# Minibinder substitutions against a bacterial YciI family protein

Target, a bacterial YciI family protein: MFILISEYLKPVDEVDRFYAQHAAFLAKHYGSGRVLGSGRRNPPSGGIILAKGESRREIEEIFREDPFVMNDCARYSIFEFNPNPPPRRQPQLDDWLNAPVSGDEGGQSKGANDGDR

Starting minibinder: HNKESEEEKEEKKKEIMQSAKDAQQAFIDEMKKNGESPKIIKYYEKFFKKAYNKSAKALDKLN

All structures and binding outcomes are predictions drawn from modeled target–binder complexes, not measurements.

## The middle of the first helix

Introducing A20->L into the binder sharply decreases its predicted affinity. The binder's alanine rests against target A20 and Q21, whereas the leucine design cannot be placed reliably on the target. The space probably suits only a small side chain, and the starting design remains the incumbent.

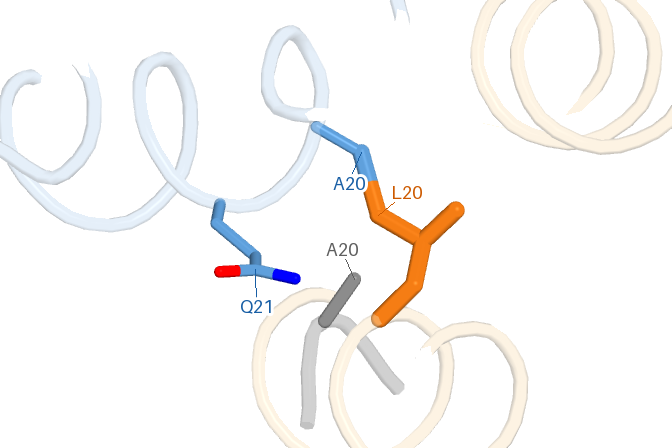
A20->L beside target A20 and Q21, with the old side chain in gray, the new one in orange and target residues in blue. In every panel, a dashed line is a polar contact in that particular model; the text goes by what most predictions agree on, which may be fewer bonds.

Introduced into the incumbent, Q24->L + I40->Y produces a loss in predicted binding. Binder Q24 grazes target A20 and A24, while I40, on the second helix, has no consistent target contact. The variant yields no dependable complex and is dropped, with neither substitution individually implicated.

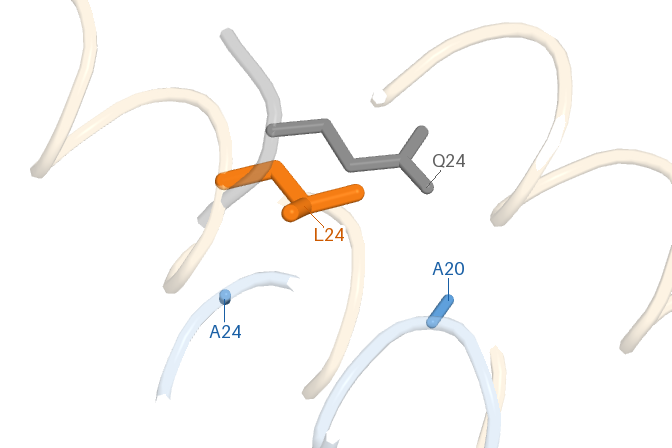
Q24->L with target A20 and A24.

## The second helix and the preceding loop

Y52->N helps predicted binding and becomes the incumbent. Both side chains only brush target A20, so the benefit may be indirect. Binder Q24 gains a hydrogen bond to the backbone of target A20 and binder F48 reaches target A23, although binder A51 loses contact with target A20. Removing the bulky ring may let the helices settle differently.

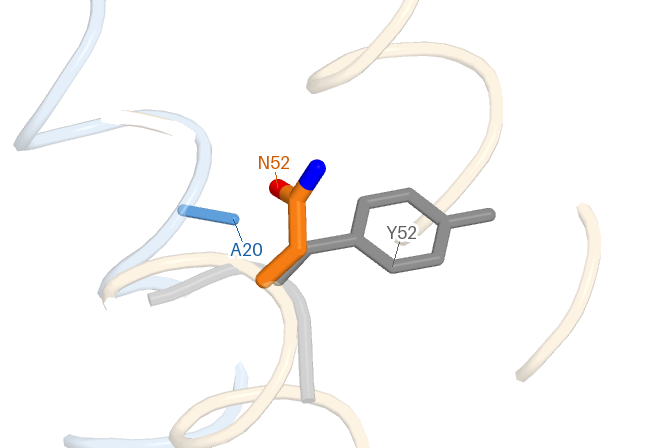
Y52->N next to target A20.

The F47->W + K54->R design looks like an improvement in the predictions, and both substitutions are carried forward. Phenylalanine contacts target A23 and A27. Tryptophan keeps these, extends to target L26 and Y30, and hydrogen-bonds to target Y19, as suits a larger ring with an NH donor. Arginine, like lysine, lies against target D16 and Y19, near the similarly charged target R40. The contacts point toward tryptophan, but its contribution is not isolated.

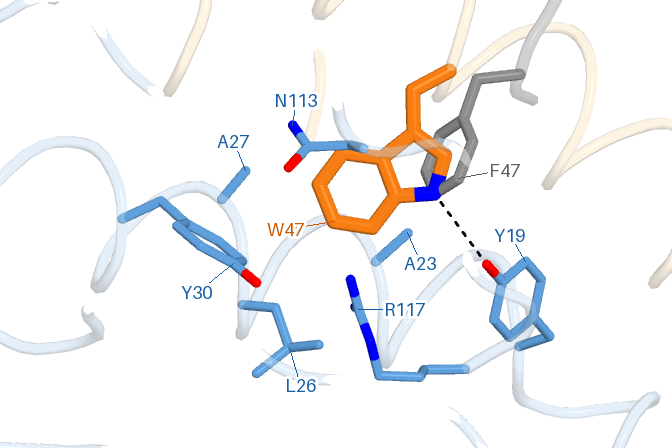
F47->W with target Y19, A23, L26, A27 and Y30.

Predicted binding after E36->I is on par with that of the incumbent. The glutamate, in the binder's connecting loop, has no regular target partner, and isoleucine only skims target G107. Such marginal contact offers little hydrophobic burial, and E36 is retained.

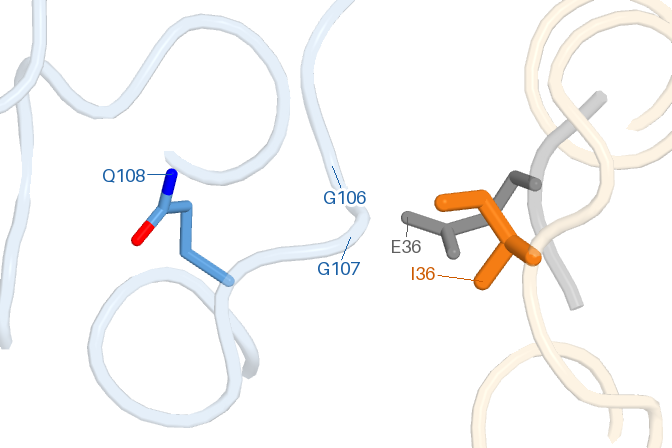
E36->I near target G106, G107 and Q108.

For W47->F + R54->A, predicted binding is much lower. Phenylalanine keeps only target A23, giving up the hydrogen bond to Y19 and the contacts with L26, A27 and Y30. Alanine still touches target Y19 but no longer reaches D16. Relieving the like-charge approach to target R40 apparently does not compensate. The loss cannot be divided between the substitutions, and both are rejected.

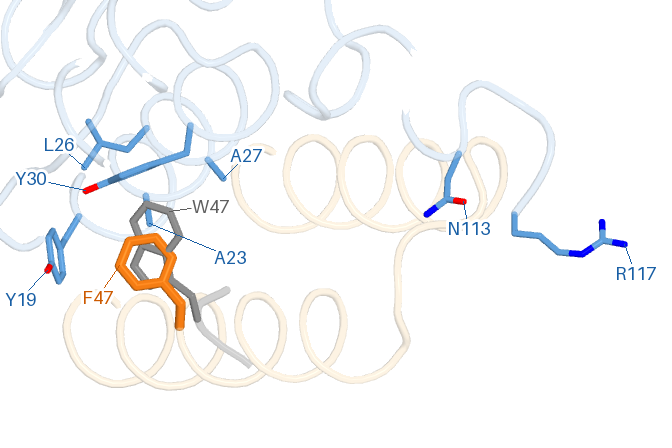
W47->F with target Y19, A23, L26, A27 and Y30.

Introducing S55->D + A58->H greatly decreases predicted affinity. Binder S55 hydrogen-bonds to the target backbone at D16, Y19 and A20, and binder A58 sits against target D16 and R17. The variant has no reliable bound arrangement and is discarded. Either larger side chain could crowd this close approach.

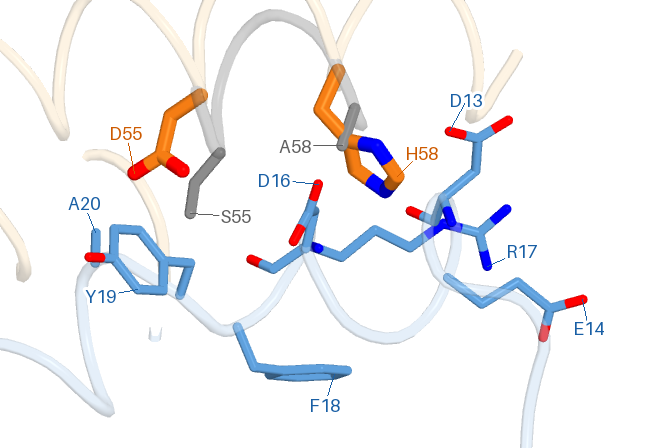
S55->D + A58->H laid onto the earlier design's pose, with target D16, R17, Y19 and A20 among the residues drawn.

## Around target F18 and Q21

Introduced into the incumbent, I16->W produces a large loss in predicted binding. On the binder's first helix, I16 leans against target F18 and hydrogen-bonds through its backbone to target Q21. Tryptophan contacts target R17 and F18, but that bond disappears, as does the one between binder W47 and target Y19. Binder Y44 gains contact with target Y30, and binder K61 forms a salt bridge with target D13. The bulky ring seems to shift the interface unfavorably despite these additions, so I16 stays.

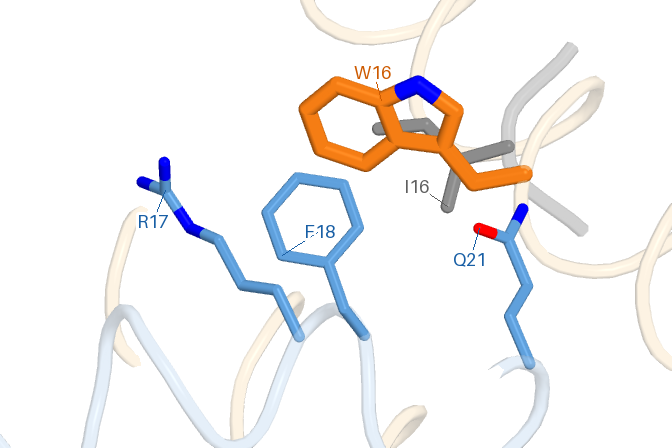
I16->W with target R17, F18 and Q21.

A20->L, now made in the current incumbent, again hurts predicted binding severely and is dropped. The alanine's fit against target A20 and Q21 gives way to an uncertain placement of the binder. The second-helix changes have evidently not made room for leucine.

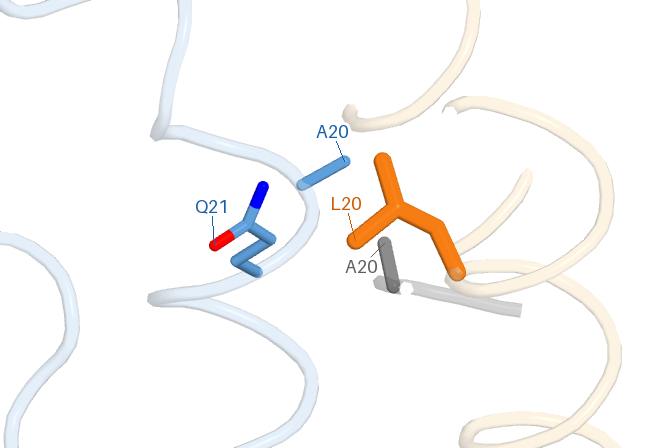
A20->L against target A20 and Q21.

The A20->V + A23->L design looks like a large step backward in the predictions. Binder A20 nestles against target A20 and Q21, and binder A23 lightly touches target A24. With both enlarged, no credible complex emerges. Crowding at position 20 would agree with the leucine results, but position 23 may contribute, and both alanines are kept.

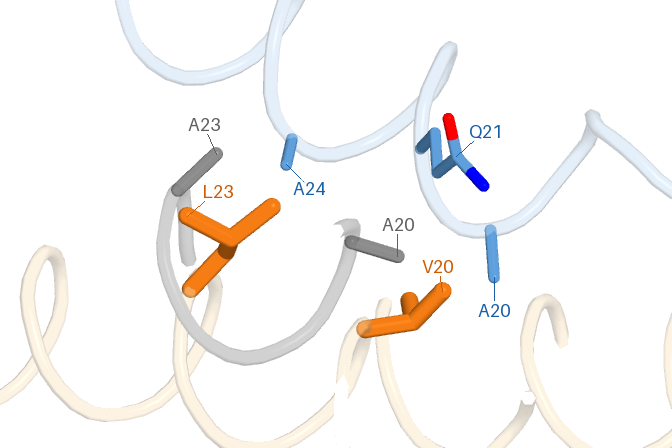
A20->V + A23->L with target A20, Q21 and A24.

## Hydrogen bonds to the target backbone

Predicted binding after S55->D alone is far worse than that of the incumbent. The serine's bonds to the backbone of target D16, Y19 and A20 give way to an unresolved binding mode, so this substitution is damaging even without A58->H. A small hydroxyl can both donate and accept hydrogen bonds, whereas aspartate normally only accepts them and would bring negative charge near target D16. Serine is retained.

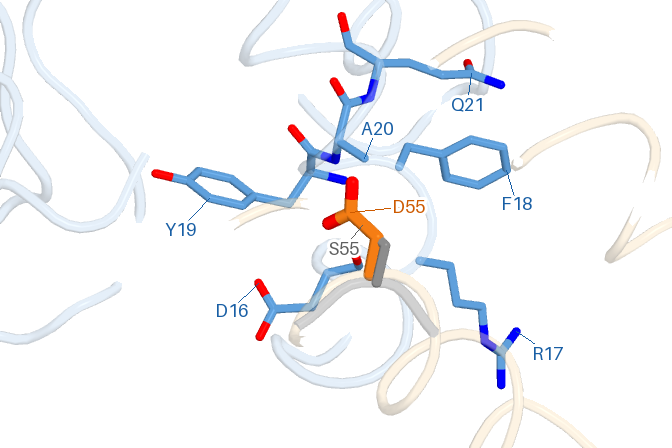
S55->D laid onto the earlier design's pose, with target residues D16 through Q21.

For Q24->N, predicted binding is lower. The binder's glutamine hydrogen-bonds to the backbone of target A20, but asparagine, one methylene shorter, merely brushes target A24. Binder I16 trades its backbone bond to target Q21 for simple contact, and binder F48 loses target A23, while binder S55 gains packing against target A20. Reach appears to matter as well as the amide group, and Q24 stays.

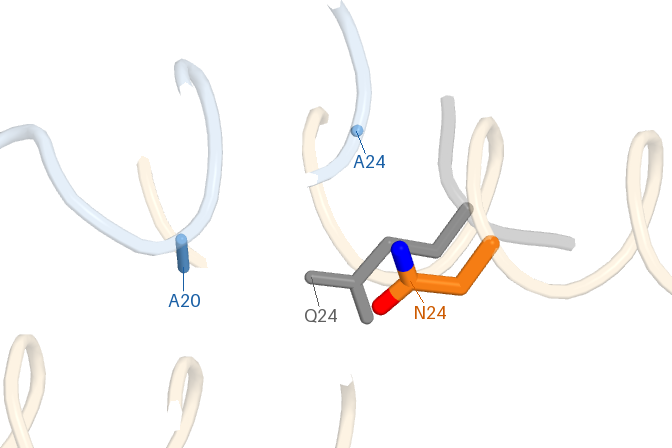
Q24->N with target A20 and A24.

## The first helix opposite target R17 to Q21

Introducing I16->Q into the binder strongly decreases its predicted affinity. Glutamine keeps contact with target F18 and bonds to the backbone of target R17, and binder K61 again pairs with target D13. However, the backbone bond to target Q21 is lost. A flexible polar chain probably complements F18 less well than isoleucine, and the design is rejected.

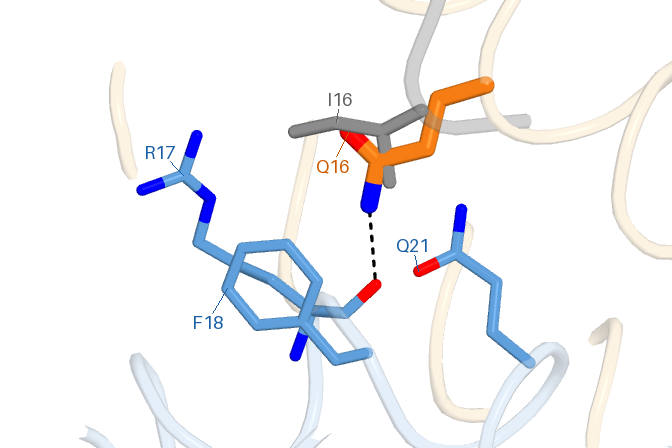
I16->Q with target R17, F18 and Q21.

Introduced into the incumbent, I16->V + A20->V produces a large loss in predicted binding. The original binder residues together cover target F18, A20 and Q21, while the variant has no well-defined bound position and is set aside. Because A20->V also appears in an earlier unfavorable pair, this result says little about valine at position 16 alone.

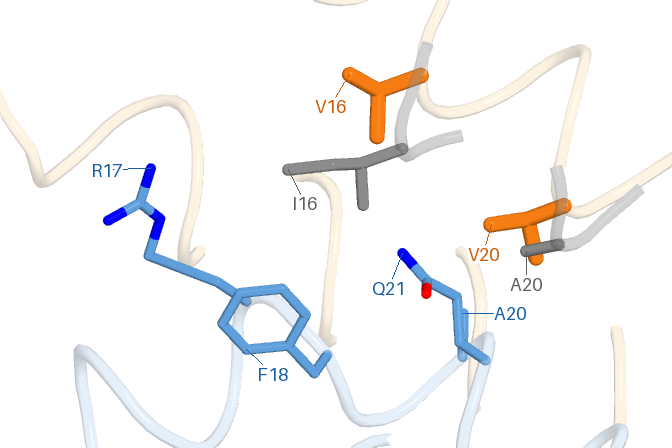
I16->V + A20->V with target R17, F18, A20 and Q21.

I16->S hurts predicted binding severely and is not kept. Serine offers little nonpolar surface to replace isoleucine's contact with target F18, and the complex cannot be modeled with confidence. Together with the tryptophan and glutamine results, this suggests a need for a hydrophobic side chain of moderate size.

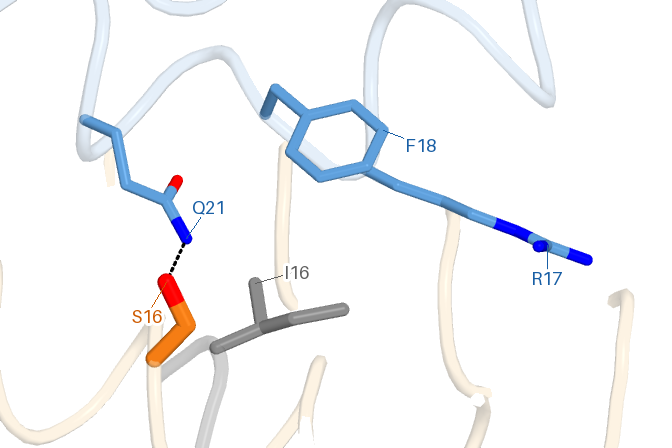
I16->S with target R17, F18 and Q21.

The S19->T design looks like an improvement in the predictions and becomes the incumbent. The binder's serine only grazes target Q21, whereas threonine sits firmly against it, plausibly through its added methyl group. Binder K61 also forms a salt bridge with target D13. That bridge appears in two much poorer designs as well, so it does not by itself ensure a gain.

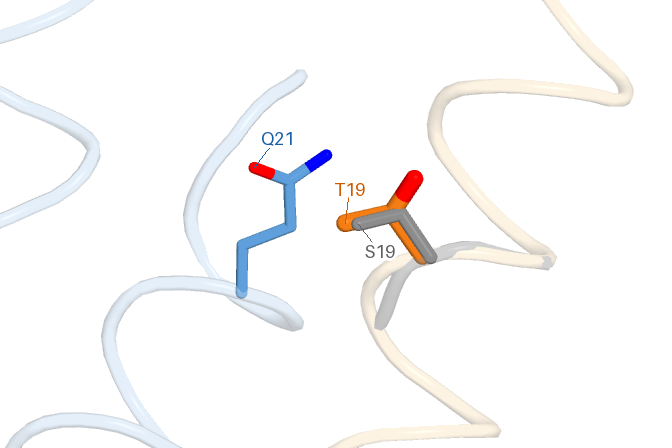
S19->T beside target Q21.

## The assembled interface

The best design carries S19->T + F47->W + Y52->N + K54->R. Its interface is modeled with confidence, and its predicted binding is far better than that of the starting design.

Final minibinder: HNKESEEEKEEKKKEIMQTAKDAQQAFIDEMKKNGESPKIIKYYEKWFKKANNRSAKALDKLN

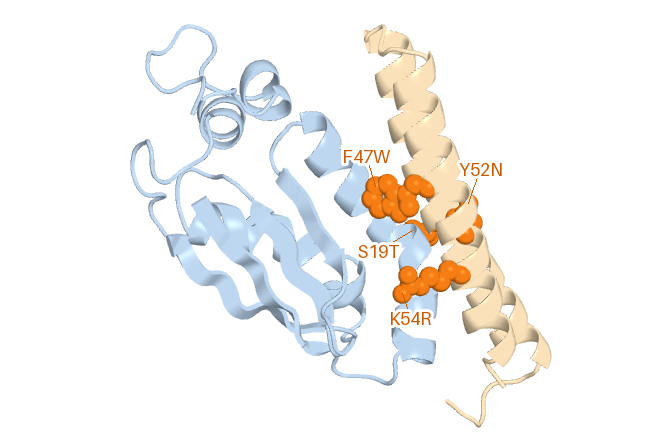
The whole final complex, with the target in pale blue, the binder in pale orange and side chains that differ from the start as orange spheres.

The predictions favor a binder that closely follows the target's helical surface from D13 to G31. On the first helix, they favor hydrophobic I16 against target F18, T19 against target Q21, small A20 against target A20 and Q21, and Q24, long enough to reach the target backbone. On the second, they favor the small hydroxyl of S55 at that backbone and asparagine over tyrosine at position 52.

Binder W47 and R54 are favored as a pair. Tryptophan spans target A23 to Y30 and bonds to Y19, while arginine forms a salt bridge with target D16 in the final model. Binder F27, Y44 and F48 add aromatic contacts around target A27, and binder A58, L59 and L62 cover target R17, though none is tested alone.

The predictions disfavor added bulk at binder position 20, a much larger or polar residue at 16, a shorter amide at 24 and negative charge at 55. New salt bridges or hydrogen bonds elsewhere are not predicted to compensate for a disturbed fit at position 16.